# A nanobody at an arginine-bearing loop of a pARN4 protein

An arginine sits in a short loop of the target, with an aspartate beside it and a largely nonpolar stretch of β-sheet nearby. The target is a protein, or possibly one domain of a protein, from plasmid pARN4 of the Sulfolobaceae, and the binder is a 126-residue nanobody. Every structure and binding outcome described here is a computational prediction, and none comes from an assay.

Target sequence: MSLVQLVEKVAKKYNIKVNSLPNGVIILVKNGVGFVQIAAVRDVYYVRYLTKNEAYIVHKLNEKIIELILEEKLDETKALKIPDV

Starting nanobody: QVQLVESGGGLVQAGGSLRLSCAASGRKLSRFDMGWYRQAPGKQRELVAAITIGDRTDYGDFVKGRFTISRGNAKNTVYLQMNSLSVEDTAVYYCAAIDIANFLGSLRDPNGADYWGQGTQVTVSS

In silico complex, binder last:
Amino acid sequence: MSLVQLVEKVAKKYNIKVNSLPNGVIILVKNGVGFVQIAAVRDVYYVRYLTKNEAYIVHKLNEKIIELILEEKLDETKALKIPDV
Amino acid sequence: QVQLVESGGGLVQAGGSLRLSCAASGRKLSRFDMGWYRQAPGKQRELVAAITIGDRTDYGDFVKGRFTISRGNAKNTVYLQMNSLSVEDTAVYYCAAIDIANFLGSLRDPNGADYWGQGTQVTVSS
């Protein structure tokens, strides 16, 4: 299952639209507004919230982690928050 | 912006050991893939060791198990332990970093790194 397919599967439960860009970046759209970006970057994932100055480095993506991304609960995980310093 | 400063270089006899340090300031190392490179006179800069954000390591073929890259989270420092040194290891050693936001960066391409240290000289005498 591709990253896009996995994200789409979970996003469907939340009525969130998934836009896949040509460079492989995924934009999640809620109420017509992009709110989170997911990119595979080498061996990790970069998750950036587009409406706030907040991003996370995530080492593994599965359905549970994607649910936490959509619920804005990554701060309850071991994901590295940026800016951290 | 991150600044990288190497230390621990010097003169060592063949068969000896050195530990290089690369201290980072300005940002946490956990957001970077990190690498050690070396350049001897008249040669191209080459990868010695790399450690990814995901803690995967890679080594240049010439290393043959003699060197180990590691991270010290508490000191925001990356290390290169060099054992069984030979004259062929004489070079300037550089620390380099690729930021998480640089989607196109590669540790195997020295032009793919975002930040470089000034280098530290390692000289191995016979």

Numbering runs sequentially along each chain, without an antibody scheme. The arginine is target R42, and its neighbour is D43. Of the nanobody's three binding loops, CDR1 supplies D33 for a salt bridge with R42, while CDR2 supplies T52 for a hydrogen bond with D43. CDR3 makes backbone hydrogen bonds with R42 and lays I100 and F103 on the sheet. Each mutant carries one replacement and is compared with the template, meaning the best design so far.

## The charged loop at target R42 and D43

If the binder is given I98→R in CDR3, it is predicted to bind far worse. Binder I98 only grazes target R42, yet with arginine in its place the nanobody has no reliable position on the target. A longer, positively charged side chain beside R42 plausibly brings both repulsion and a poor fit. The starting design remains the template.

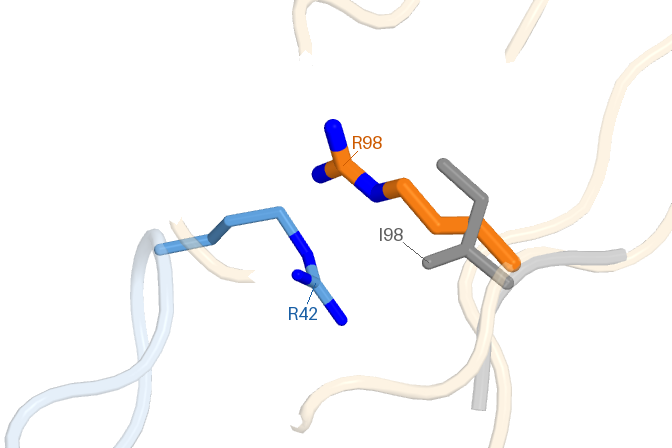
I98→R is overlaid on the template's pose, with the old side chain in gray, the new one in orange and target R42 in blue. In every panel, a dashed line is a polar contact in that particular model; some don't hold up in repeat predictions, and the text doesn't count them.

Our model suggests that D55→G in CDR2 enhances recognition of the target. Binder D55 has no steady target contact, and glycine merely brushes target D43, but neighbouring binder G54 gains a backbone hydrogen bond with D43. Removing a negative charge, or freeing the backbone, may let CDR2 settle nearer the aspartate. This mutant becomes the template.

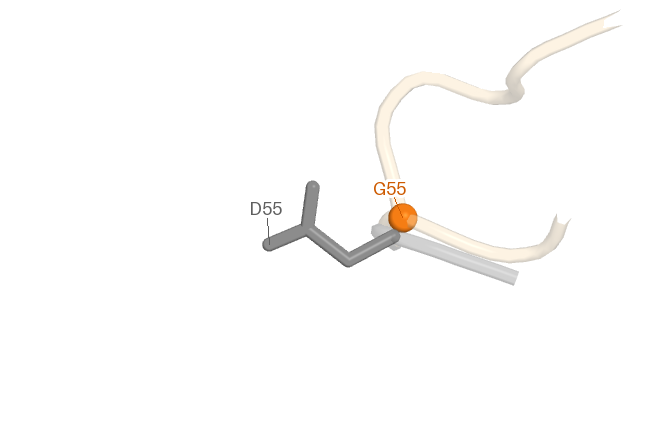
D55→G is shown with no target residue near enough to be drawn.

## The sheet face and its rim

For F103→M in CDR3, the predicted result is a neutral change. Binder F103 covers target V25, A39, V41 and Y46, of which methionine retains V25 and A39. Binder K28 also loses its contacts with target D84. A flexible, nonpolar side chain seems an adequate substitute despite its smaller footprint, but it offers no gain, and the template keeps F103.

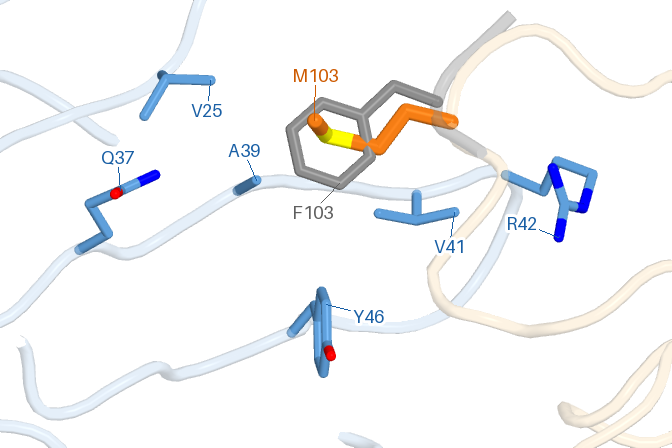
F103→M is shown with target V25, Q37, A39, V41, R42 and Y46.

Given N102→W in CDR3, the nanobody is expected to bind much more weakly. Binder N102 makes a backbone hydrogen bond with target R42, whereas the mutant cannot be placed with confidence. Such a bond depends on the shape of the loop, which a bulky indole may distort.

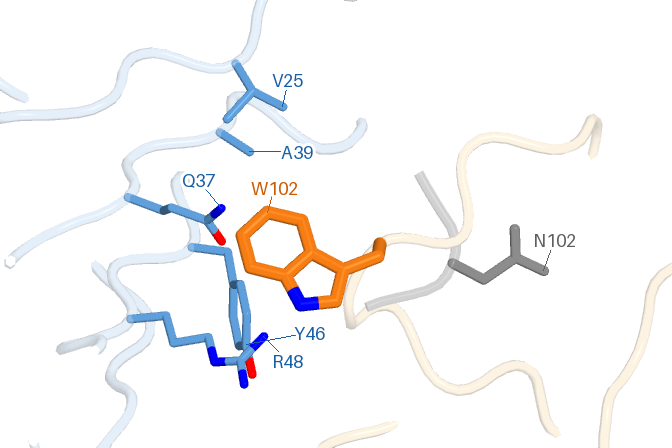
N102→W appears with target V25, Q37, A39, Y46 and R48.

The model suggests that I100→F in CDR3 greatly hinders recognition. Binder I100 nestles against target V41, Y46 and I57, and no dependable complex emerges with phenylalanine. Both side chains are hydrophobic, so the likely difficulty is shape: a broad, rigid ring may not fit where a branched chain does.

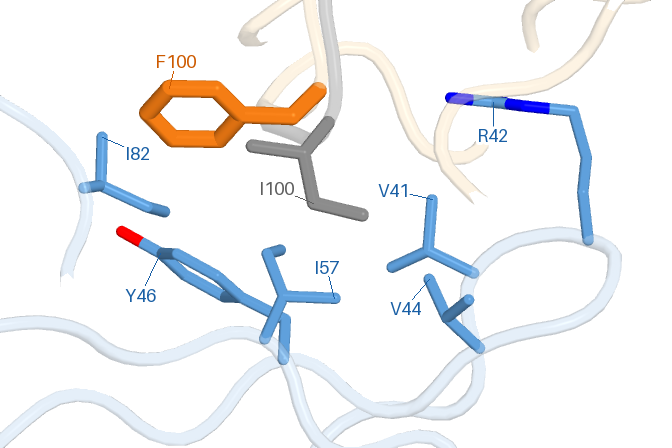
I100→F is drawn among target V41, R42, V44, Y46, I57 and I82.

For R31→D in CDR1, the prediction is a large setback. Binder R31 rests against target I82, while the mutant has no well-defined binding position. Arginine's long aliphatic stem can serve as a nonpolar surface. Aspartate lacks that reach and may also be repelled by target D84, although this mutant cannot separate length from charge.

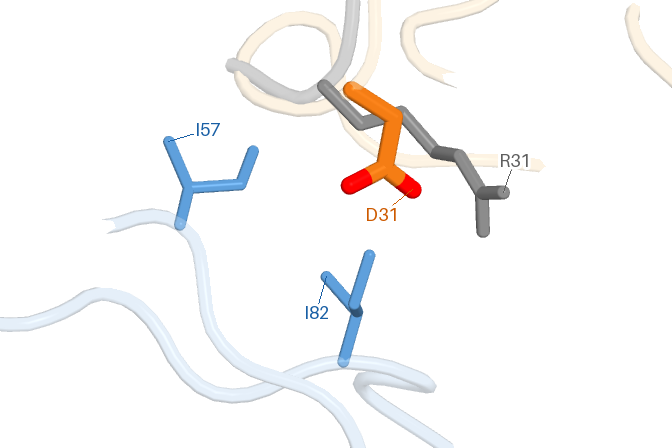
R31→D is overlaid on the template's pose beside target I57 and I82.

## CDR3 between target R42 and Y46

If the binder receives G105→Y, it is predicted to bind far worse. In the template, binder G105 forms a backbone hydrogen bond with target R42. With tyrosine, the arrangement of the two proteins becomes uncertain. The loop probably passes too close to the arginine to make room for an aromatic ring.

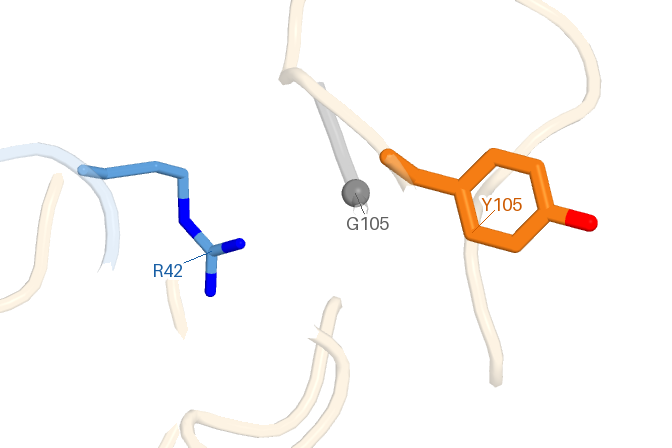
G105→Y is shown beside target R42.

Our model suggests that G105→A leaves recognition about the same. Alanine preserves the backbone hydrogen bond with target R42, although binder R56 loses a salt bridge with target D43. Taken with the tyrosine mutant, this implies that the position needs a small residue, though not necessarily glycine. The template keeps G105.

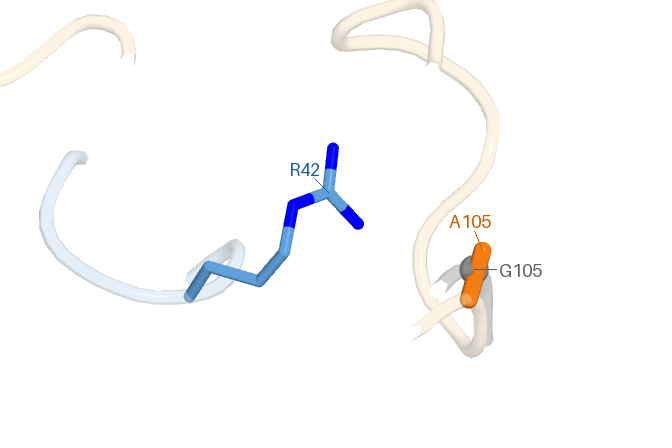
G105→A is shown beside target R42.

The computed verdict on F103→Q is a severe setback. The binder's ring spans target V25, A39, V41 and Y46, whereas glutamine yields no trustworthy complex. Glutamine is close in size to the tolerated methionine, so polarity is the likely cause. Burying an amide on this patch would cost it hydrogen bonds to water and offer little in return.

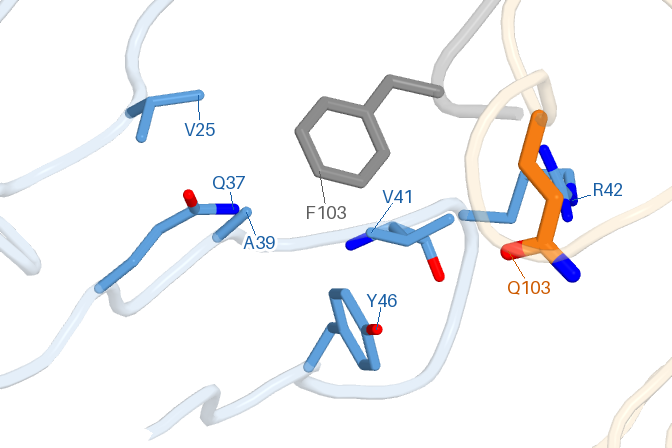
F103→Q is overlaid on the template's pose among target V25, Q37, A39, V41, R42 and Y46.

With A101→Y, the nanobody is expected to bind much less well. The methyl group of binder A101 lies against target Y46, and the tyrosine mutant finds no convincing position. A long, rigid phenol may be unable to fit beside Y46 without shifting the rest of CDR3.

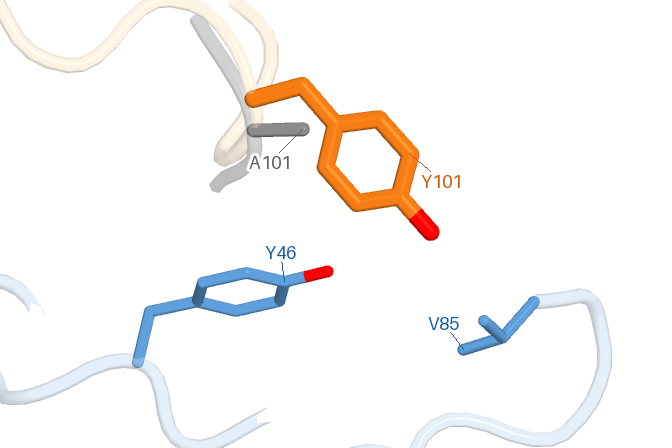
A101→Y appears with target Y46 and V85.

## Around target D43 and Y46

The model suggests that G54→D in CDR2 strongly hinders recognition. Binder G54 holds the backbone hydrogen bond with target D43 that appears with D55→G, and the aspartate mutant cannot be reliably positioned. Repulsion between carboxylates is a reasonable explanation, as is crowding where the template has no side chain.

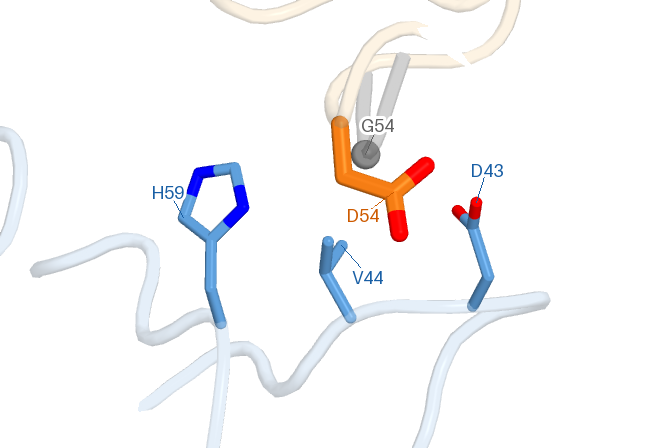
G54→D is overlaid on the template's pose near target D43, V44 and H59.

For A101→I in CDR3, the predicted result is an improvement. Isoleucine keeps alanine's contact with target Y46. Elsewhere, binder I98 comes to rest against target R42, while binder K28 loses its backbone hydrogen bond with target D84. A compact, branched side chain may fill the space beside Y46 better than alanine, without the demands of a tyrosine ring. The template now carries D55→G and A101→I.

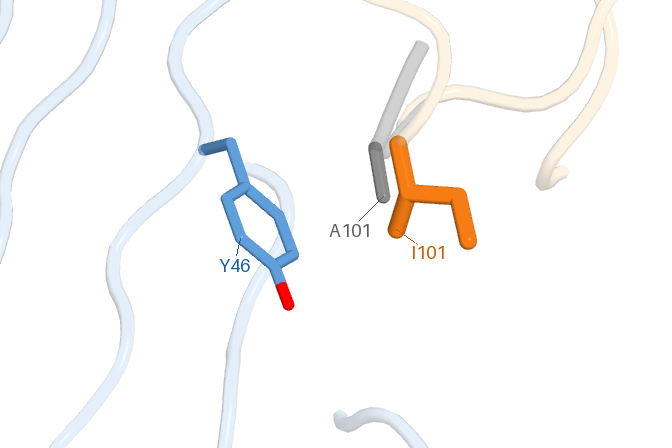
A101→I is shown against target Y46.

If this template is given G54→E, it is predicted to bind far worse. Where binder G54 makes its backbone hydrogen bond with target D43, glutamate leaves no dependable interface. A longer tether for the carboxylate evidently does not help. Both replacements here add an acid as well as bulk, so it remains open which matters more.

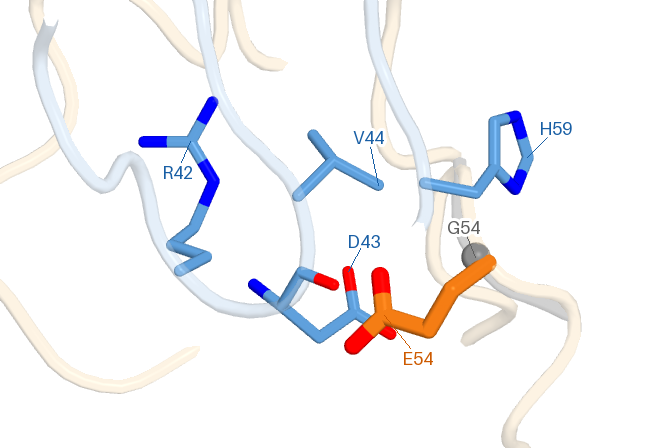
G54→E is overlaid on the template's pose near target R42, D43, V44 and H59.

Our model suggests that I100→F, now made beside binder I101, again greatly hinders recognition. I100 still meets target V41, Y46 and I57 in the template, and the mutant again lacks a credible placement. The same result with either neighbour points to a constraint of the site itself.

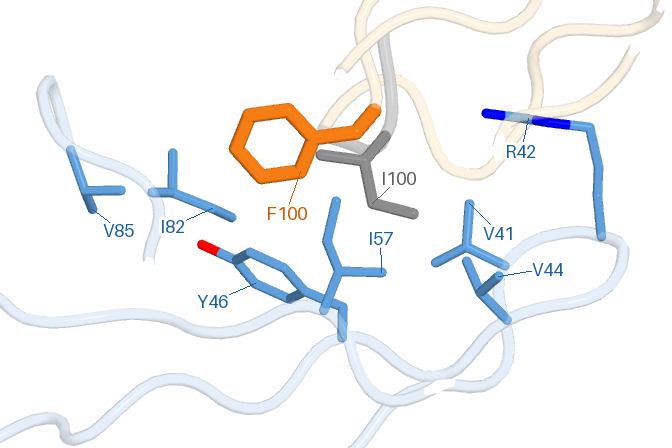
I100→F is drawn among target V41, R42, V44, Y46, I57, I82 and V85.

The prediction for F103→W is a setback. Tryptophan touches target V25, A39, V41 and Y46, just as phenylalanine does. Binder R31 gains a salt bridge with target D84, but binder I98 loses its contact with target R42. The larger ring may fit the patch only by displacing other parts of CDR3, a cost that the new ion pair apparently does not repay.

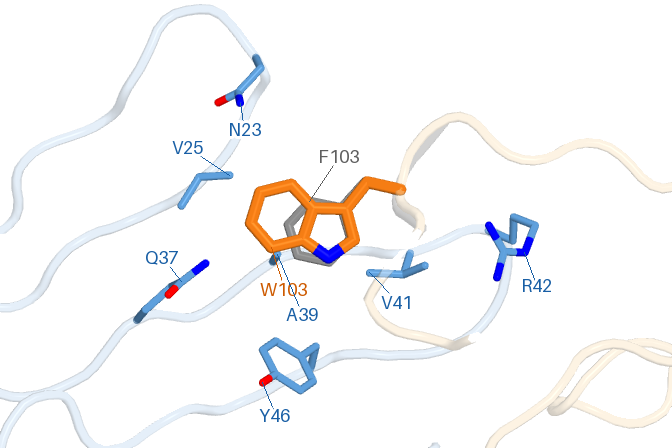
F103→W appears with target N23, V25, Q37, A39, V41, R42 and Y46.

## The periphery and centre of the interface

Given A113→Y, near the end of CDR3, the nanobody is expected to bind far better. Neither alanine nor tyrosine touches the target steadily, and the contact gained lies elsewhere, between binder I53 and target I57. Tyrosine might brace the binding loops from within the nanobody, but the contacts alone do not explain so large an effect. The replacement joins the template.

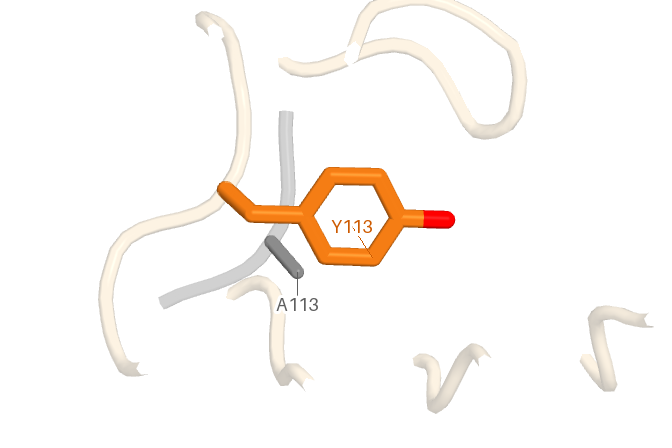
A113→Y is shown with no target residue close enough to appear.

The model suggests that I100→D severely hinders recognition. Binder I100 sits against target V41, Y46 and I57, whereas the aspartate mutant has no reliable bound arrangement. Stripping water from a carboxylate is costly on a nonpolar surface. Together with the phenylalanine mutants, this implies that the site selects for both hydrophobicity and shape.

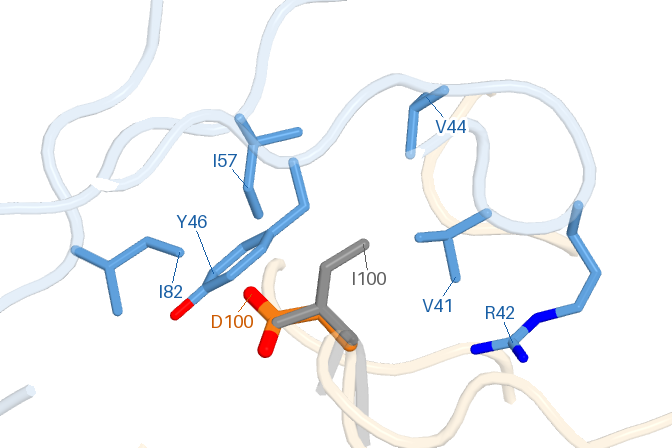
I100→D is overlaid on the template's pose among target V41, R42, V44, Y46, I57 and I82.

For K28→T in CDR1, the computed result is a neutral change. Binder K28 touches target D84 in the starting design, but it has no lasting contact in the present template, and neither does threonine. The position seems to lie outside the working interface, and the template keeps its lysine.

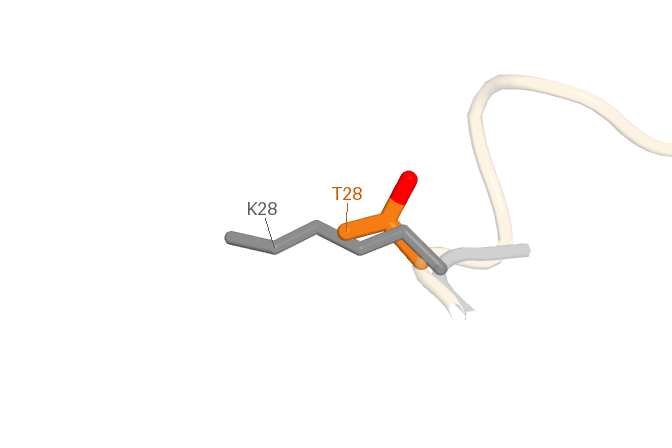
K28→T is shown with no target residue within drawing range.

If the binder is given I98→V, it is predicted to bind far worse. Binder I98 now leans on target R42, and the valine mutant cannot be placed with any assurance. The loss is striking for a side chain only one carbon shorter. Since arginine also fares badly here, a close fit seems necessary, whether against R42 or within CDR3 itself.

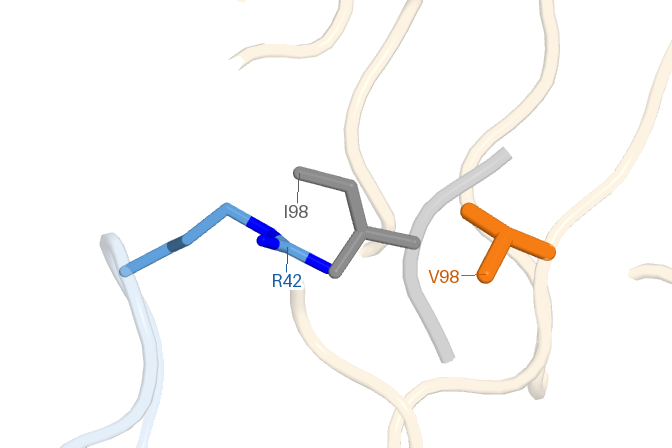
I98→V is shown beside target R42.

## The interface as a whole

The best design of the series combines D55→G, A101→I and A113→Y. It is predicted to bind far better than the starting nanobody, and its interface is modelled with confidence.

Final nanobody: QVQLVESGGGLVQAGGSLRLSCAASGRKLSRFDMGWYRQAPGKQRELVAAITIGGRTDYGDFVKGRFTISRGNAKNTVYLQMNSLSVEDTAVYYCAAIDIINFLGSLRDPNGYDYWGQGTQVTVSS

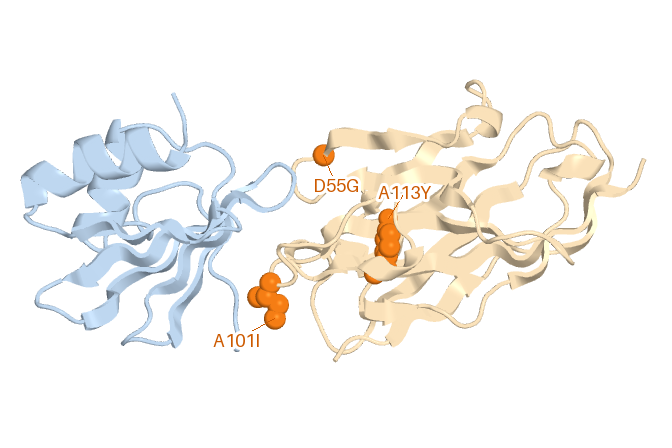
The final complex is shown with the target in pale blue, the binder in pale orange and the side chains that differ from the start as orange spheres.

The predictions favor a binder that fits closely around the target's charged loop. Target R42 forms a salt bridge with binder D33, lies against I98, and makes backbone hydrogen bonds with D99, N102 and G105. Here the preferred residues are isoleucine at 98, asparagine over tryptophan at 102, and glycine or alanine at 105. Target D43 forms hydrogen bonds with binder T52 and G54, and glycine is favored over the acids tried at binder positions 54 and 55. The roles of binder D33, T52, I53 and D99 rest on modelled contacts alone, since none is replaced.

On the sheet, the predictions favor nonpolar side chains of matching size. Isoleucine at binder position 100 suits target V41, Y46 and I57, and another at 101 suits Y46. Phenylalanine at 103 covers the patch around target V25 and A39, with methionine a comparable alternative. Farther out, the binder does better with arginine than aspartate at 31, and much better with tyrosine than alanine at 113, despite that position's lack of steady contact. The binder replacements to avoid are acids at 31, 54 and 100, arginine or valine at 98, glutamine or tryptophan at 103, and aromatic rings at 100, 101, 102 and 105.